# Nanobody variants against a HEAT repeat protein

The target is a HEAT repeat domain-containing protein from *Capnocytophaga*. Its modelled binding site is mostly helical, with an acidic edge beside a patch of aromatic and aliphatic side chains. The binder is a 125-residue nanobody.

Target sequence, possibly one domain of the protein: MEEQIQELLNSIPQGVTYTTFPEELEPEDISQERIDGLKKLLTHEDVFIELSAAKLLCAWGIDEGFKALIQLYEAGKTEGYFTHRLHGYEGTAEQLLWVLLCYQSTKEEISEEAGEKAQQQIRPYVKQLLQKVHNPEQWKKYVEGIIN

Starting nanobody: AVQLQASGGGFVQPGGSLRLSCAASGFTFRRYNMGWFRQAPGKEREFVSAIIFLNNRAYYADSVKGRFTISRDNSKNTVYLQMNSLRAEDTATYYCAALRGGSLDFENPDAYDYWGQGTQVTVSS

Folding the sequences together gives this model.
């Protein structure tokens, strides 16, 4: 049970050598079976598992992942799960910003129209999250193309 | 195995132009910010330009703004630096580097994950 969830969230397919991070997988290395399994985790009782699945699907440009992530964020269920990363300085707001930027970037790879739609969709949340990050002036410089 | 192969350097007269290329492999290029840095003999490595993965926005050191243009082609895993109106003070080894997206520190060479071997640009006076 837990091994299946860990594989969905964290595995790198055999033969993939260009990344060790699941959010960086190219579409040809993401099976529909894996996407479907992660979508089922969007109703998981453990908020950490639900959030982890939402973040990964969102980074892959999957609409259901974006919607689930925003619902968790709006419900206040994202707080306190991402206190530190390996780099030691990212908090919850910074990780959410990163995932939303991945969503927009992935949509832009599909088409300019998809990228523009995603930009419009994330803009209000990017603006809100900028008020919660530890270094807002640096982040604002980084995302200025999104917020205008 | 990550590789960043910079090329396109050379000898050029003041006022001339060069176009540098940096071909990347072994990482998910479209997820990385790409940067150009330069180092002249006896000097520290300094920021020249970066292009972030987000909407391909570009940033420039003040000393090169208006003269240099960074661009990227994700289909070719390649970043470019078009250098116009070259000056003697632009003489340096130019390095391309890759910074995993989400890092804000794109002007800081110590933040970058992968580095190319560099290409020499010499502007004769």
């Amino acid at each position: 049970m837990e091994e299946q969830i860990q594989e969905l969230l964290n595995s790198i397919p055999q033969g993939v050598t260009y990344t060790t991070f699941p959010e960086e997988l190219e579409p040809e290395d993401i099976s529909q079976e894996r996407i479907d399994g992660l979508k089922k985790l969007l109703t998981h009782e453990d908020v950490f598992i639900e959030l982890s699945a939402a973040k990964l699907l969102c980074a892959w440009g999957i609409d259901e992942g974006f919607k689930a992530l925003i619902q968790l964020y709006e419900a206040g269920k994202t707080e306190g799960y991402f206190t530190h990363r390996l780099h030691g300085y990212e908090g919850t707001a910074e990780q959410l910003l990163w995932v939303l930027l991945c969503y927009q970037s992935t949509k832009e790879e599909i088409s300019e129209e998809a990228g523009e739609k995603a930009q419009q969709q994330i803009r209000p949340y990017v603006k809100q999250l900028l008020q919660k990050v530890h270094n807002p002036e640096q982040w604002k410089k980084y995302v200025e193309g999104i917020i205008n | 195995a990550v590789q960043l192969q910079a090329s396109g350097g050379g000898f050029v007269q003041p006022g001339g132009s060069l176009r540098l290329s940096c071909a990347a492999s072994g990482f998910t290029f479209r997820r990385y910010n790409m940067g150009w840095f330069r180092q002249a003999p006896g000097k520290e490595r300094e920021f020249v330009s970066a292009i972030i993965f987000l909407n391909n926005r570009a940033y420039y050191a003040d000393s090169v703004k208006g003269r240099f243009t960074i661009s990227r082609d994700n289909s070719k895993n390649t970043v470019y630096l078009q250098m116009n109106s070259l000056r003697a003070e632009d003489t340096a080894t130019y390095y391309c580097a890759a910074l995993r997206g989400g890092s804000l520190d794109f002007e800081n060479p110590d933040a970058y994950d992968y580095w190319g071997q560099g290409t020499q640009v010499t502007v004769s006076s």

Numbering is sequential along each chain and follows no antibody scheme. All structures and effects on binding are computed, so they are presumably reasonable guesses, but none is a measurement.

At the start, the binder's CDR1 loop faces the acidic edge at target E24 and E26, and CDR2 lies over target L101 and I146. CDR3 reaches from target F21 to W139, and all three loops touch target Y142.

## CDR2 and CDR3 along the helices

Trial 1 makes L54F in CDR2, and with it the binder is expected to bind much more tightly. Leucine touches target L101 and I146. Phenylalanine keeps both and also reaches S105, Y142 and V143, while neighbouring binder F53 shifts from target W98 toward C102. The larger ring probably fills this mostly hydrophobic patch better. L54F is carried forward.

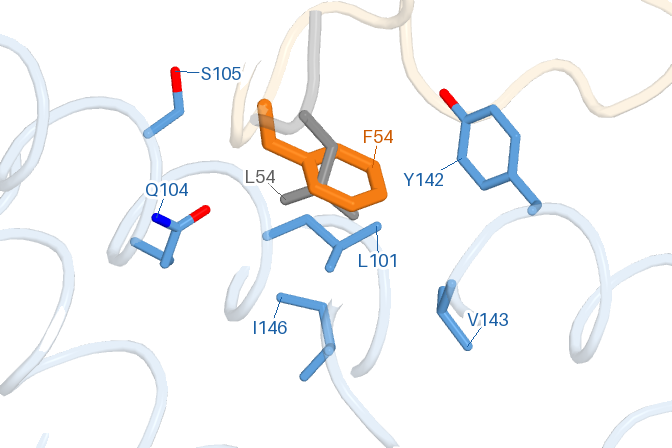
L54F, with the old side chain gray, the new one orange, and target residues including L101, Y142, V143 and I146 blue. Only one of the repeated predictions is pictured each time, with dashes for its possible hydrogen bonds; the discussion ignores those that don't recur across predictions.

Trial 2 sets F54Y plus the CDR3 edit G102D against the best design so far, and the predicted advantage goes to the variant. Tyrosine keeps target L101 and I146 and trades the other packing for a hydrogen bond to the Y142 backbone. D102 rests against target W98, and binder G101 takes over G102's backbone hydrogen bond to target Y142. Either edit could be responsible, and both are kept.

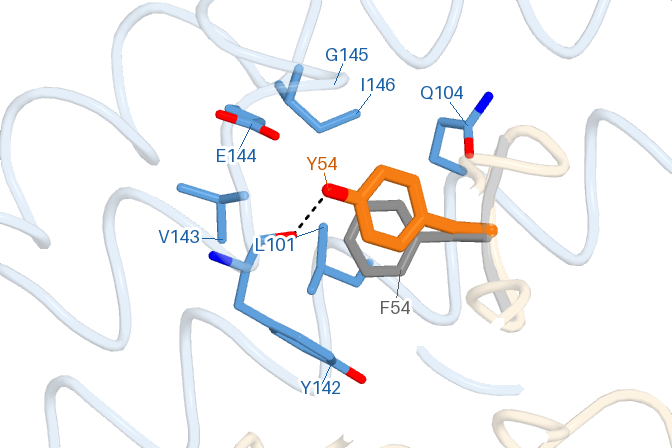
F54Y among target L101, Y142, V143 and I146.

Trial 3 introduces R100N and E107D in CDR3, and predicted affinity worsens. R100 lies against target F21 and forms a salt bridge with E24, whereas the shorter asparagine hardly reaches E24. Either acid at binder position 107 pairs with target K141. The visible loss is mainly at position 100, but the paired edits leave the cause open.

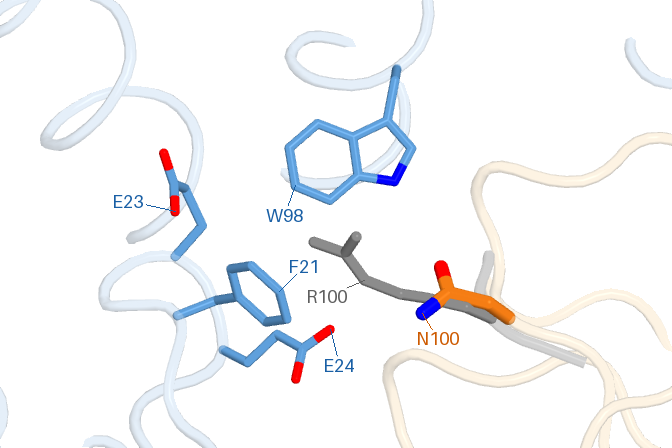
R100N beside target F21, E23, E24 and W98.

## Around target Y142 and E144

When it comes to N33I in CDR1, trial 4, modelled binding gets much worse. Asparagine both touches target Y142 and hydrogen bonds to it. Isoleucine keeps the touch but has no polar group for the bond, and binder R31 also loses its packing against target E24. This position seems to need a small polar partner for the tyrosine.

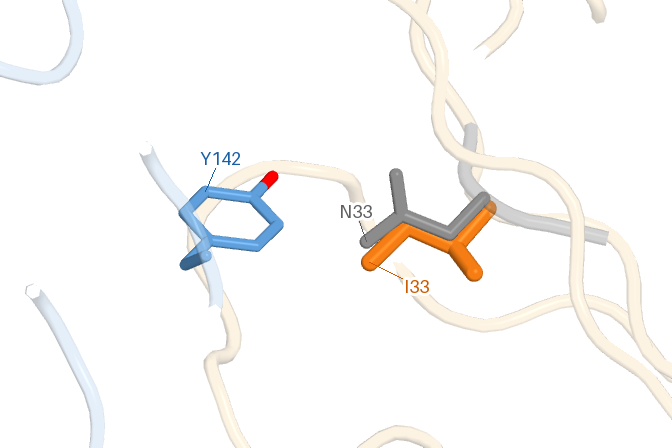
N33I next to target Y142.

In trial 5, R57A in CDR2 and the reversion D102G render the binder less sticky in the prediction. Alanine gives up the arginine's packing and salt bridge with target E144. Glycine leaves target W98 and takes back the backbone bond to Y142 from binder G101. Both edits remove side-chain contacts, so either may account for the decline.

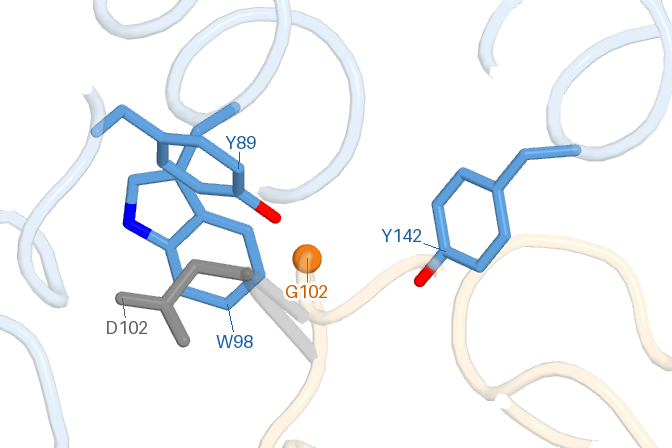
D102G near target Y89, W98 and Y142.

## The helix carrying target L101 and C102

Trial 6 combines R31L in CDR1 with F53V in CDR2, and computed affinity is far lower than that of the best design so far. R31 touches target E24 and C102 and hydrogen bonds to T106 and the A59 backbone; leucine retains only E24. F53 covers target L101, C102 and S105, while valine merely grazes S105 and Y142. Several nearby hydrogen bonds also disappear. Both replacements are plausibly too short for this surface.

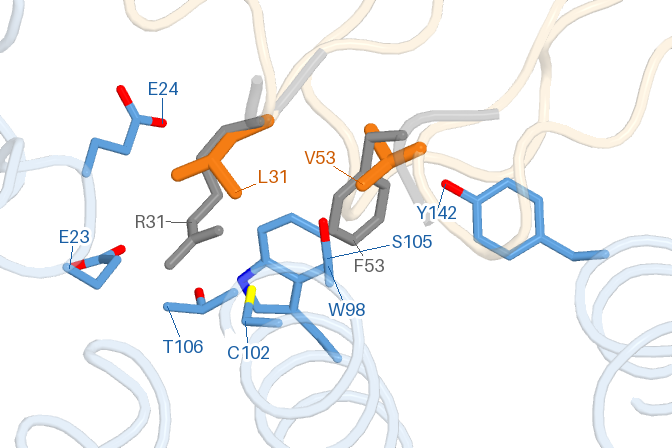
R31L and F53V with target E24, C102, S105, T106 and Y142.

With F53W alone, trial 7, the binder is expected to bind much less tightly. Tryptophan keeps the phenylalanine's packing partners, adds target W98 and hydrogen bonds to Y142. CDR1 rearranges, however: it gains some polar contacts, but binder R31 loses its packing on target E24 and its bond to the A59 backbone. In this design, accommodating the bulkier ring may cost more than its contacts return.

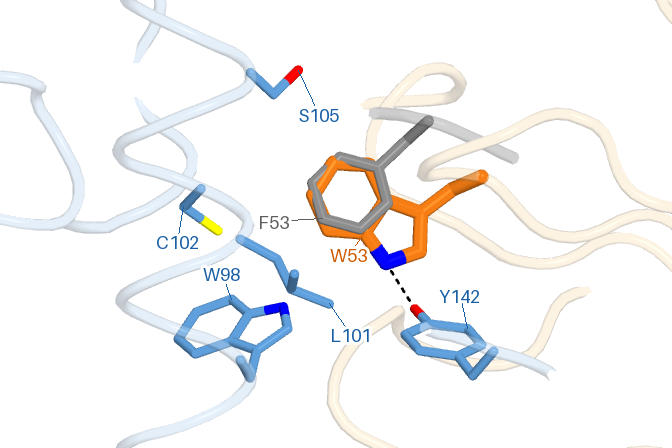
F53W against target W98, L101, C102, S105 and Y142.

Trial 8 compares R31L plus Y54M with the best design so far, and the prediction goes strongly against the variant. Leucine again lacks the arginine's hydrogen bonds. Methionine touches target L101, Y142 and V143 but gives up I146 and the bond to the Y142 backbone. Both variants containing R31L fare badly, which casts suspicion on that edit without isolating it.

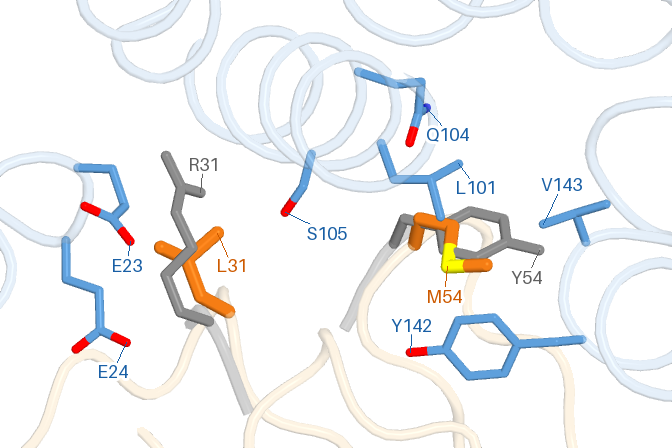
Y54M and R31L with target E24, L101, Y142 and V143.

## The acidic edge

Trial 9 introduces T28W in CDR1 along with E107D, and predicted affinity worsens sharply. Threonine touches target E24 and hydrogen bonds to its backbone. Tryptophan spreads over target E24 through P27 without that bond, and binder R30, R31 and N33 each lose a contact, although R30 gains a salt bridge. D107 still pairs with target K141. A bulky ring may disturb how CDR1 sits, though its effect is not tested alone.

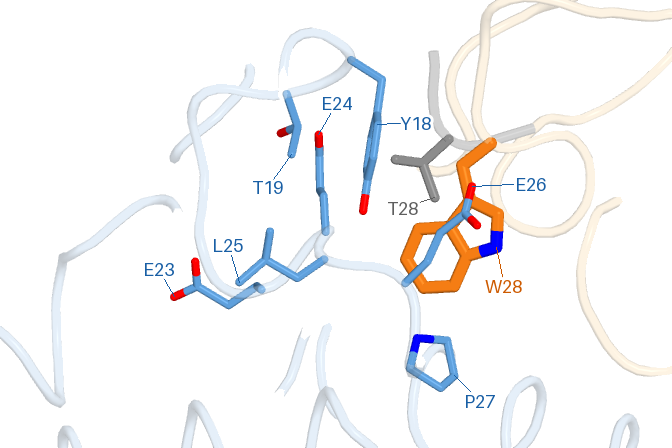
T28W beside target E24, L25, E26 and P27.

As for R31Y with R100K, trial 10, modelled binding gets worse. Tyrosine reproduces the contacts of R31, and lysine keeps the salt bridge to target E24 while losing F21. Binder R30 and N55 lose hydrogen bonds to the target backbone. Removing a positive charge near the acidic edge could matter, but the contacts give no clear explanation. The trial 2 variant remains the best design so far.

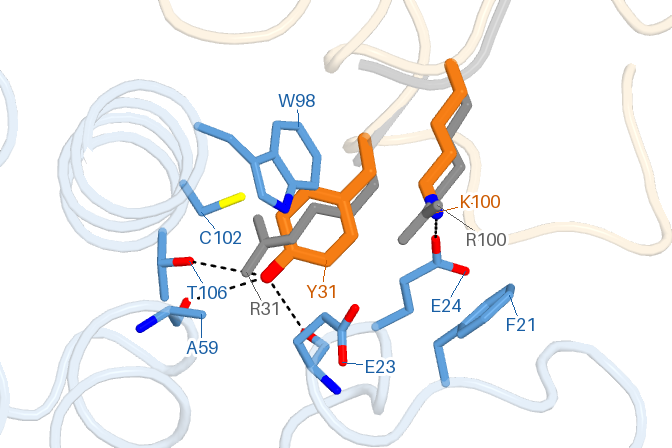
R31Y and R100K with target F21, E24, A59, C102 and T106.

## The aromatic surface at target W98, W139 and Y142

In trial 11, the CDR3 edits L104P and P109A render the binder stickier in the prediction. Like leucine, P104 lies against target Q138, W139 and Y142, and it restores a backbone hydrogen bond to Q138 seen in the starting design. Binder position 109 has no lasting target contact before or after. Since proline restricts the backbone, relocating one may favor a suitable loop shape. Both edits are carried forward.

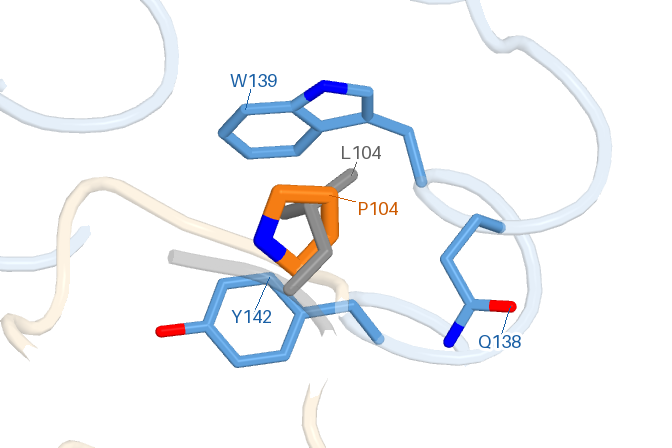
L104P against target Q138, W139 and Y142.

Trial 12 pairs Y54F with E107D, and computed affinity is about the same as that of the best design so far. Phenylalanine exchanges the bond to the target Y142 backbone for packing against Y142 and V143. D107 keeps target K141 and adds a hydrogen bond to Q138. Unless the edits offset each other, the ring at binder position 54 matters more than its hydroxyl. Neither edit is kept.

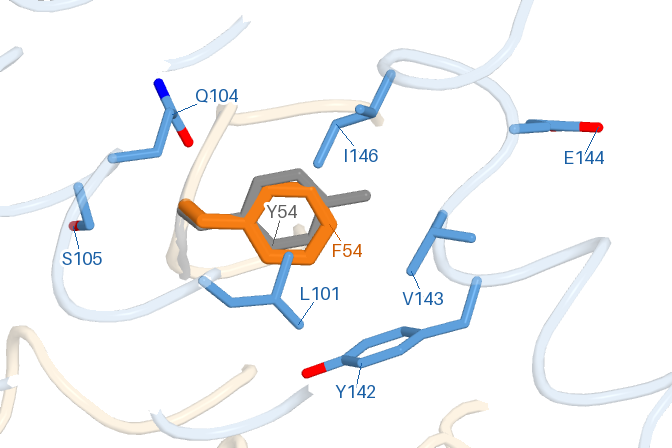
Y54F among target L101, Y142, V143 and I146.

With D102P, trial 13, the binder is expected to bind much less tightly. In the best design so far, D102 touches target W98 and R85 and forms a salt bridge with the latter. Proline touches target W98, L101, C102, W139 and Y142, but the salt bridge goes, as does the backbone bond from binder G101 to target Y142. Broader packing apparently cannot make up for the lost charge or a constrained backbone.

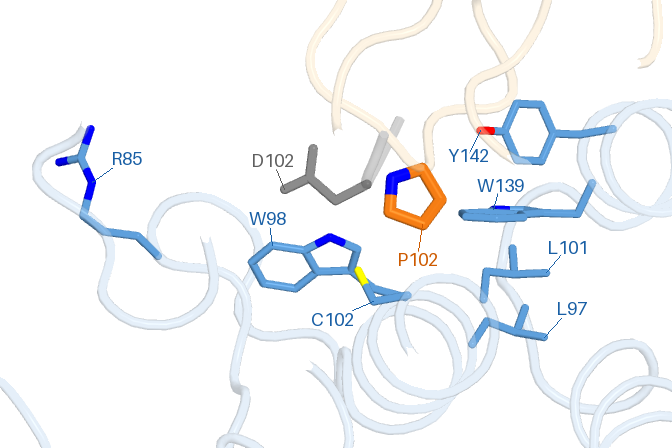
D102P with target R85, W98, L101, C102, W139 and Y142.

Trial 14 tests F53W again, now against a design carrying P104 and A109, and the prediction is roughly a tie. Tryptophan keeps target L101, C102 and S105 and adds a hydrogen bond to Y142. Binder R31 again loses its packing on target E24 but, unlike in trial 7, retains its bond to A59. That may explain the milder result, and it suggests that tolerance for tryptophan depends on the surrounding loops. F53 stays.

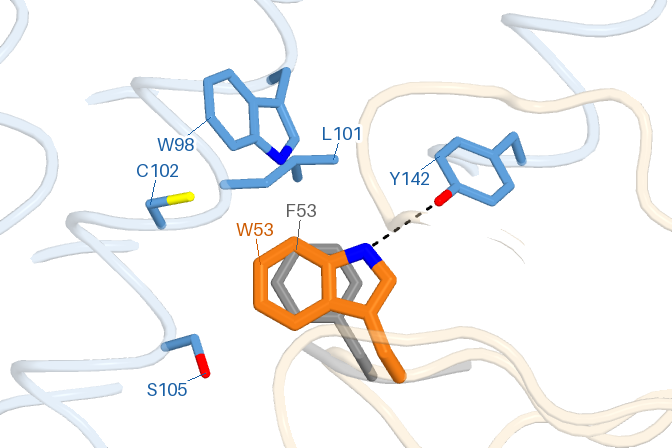
F53W near target W98, L101, C102, S105 and Y142.

Trial 15 introduces R100G, and predicted affinity is roughly maintained. Arginine touches target F21, R85 and W98 and pairs with E24, while glycine makes no stable contact. The arginine also sits near the positive charge of target R85, so repulsion may cancel its benefits. Its side chain appears dispensable here, which cautions against blaming position 100 alone for trials 3 and 10. The edit is not kept.

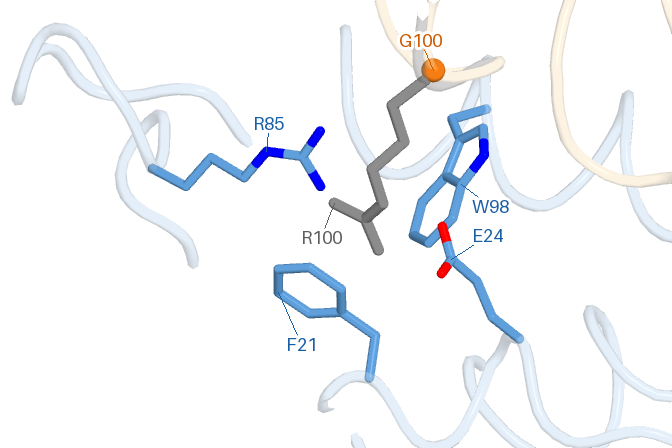
R100G beside target F21, E24, R85 and W98.

## The whole interface

The best design overall comes from trial 11. It differs from the start by L54Y, G102D, L104P and P109A, and it is predicted to bind far better, with a confidently modelled interface.

Final sequence: AVQLQASGGGFVQPGGSLRLSCAASGFTFRRYNMGWFRQAPGKEREFVSAIIFYNNRAYYADSVKGRFTISRDNSKNTVYLQMNSLRAEDTATYYCAALRGDSPDFENADAYDYWGQGTQVTVSS

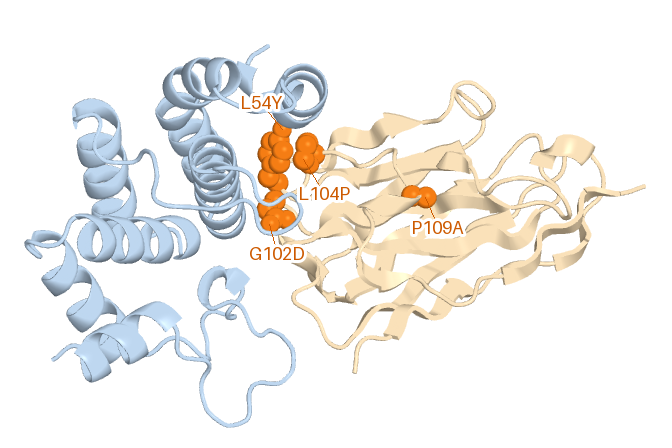
The final complex, with the target pale blue, the binder pale orange and the side chains that differ from the start as orange spheres.

The predictions favor a binder that surrounds target Y142 and covers the hydrophobic patch at L101 and I146. Single edits support an aromatic ring at binder position 54, where phenylalanine and tyrosine both seem to serve, a hydrogen-bonding asparagine at 33, and aspartate over proline at 102, near target R85. Phenylalanine is the most dependable choice at binder position 53.

Paired edits give more tentative support to binder T28 and R31 at the acidic edge, R57 opposite target E144, and P104 together with A109. Binder position 100 looks permissive in the final design.

The predictions argue against replacing the binder's polar contacts with hydrophobic ones at 33 and 102, and probably at 28 and 31. They also discourage valine at 53 and show no gain from tryptophan there. On this target, a side chain that touches more surface tends not to help when polar contacts are lost to make room for it.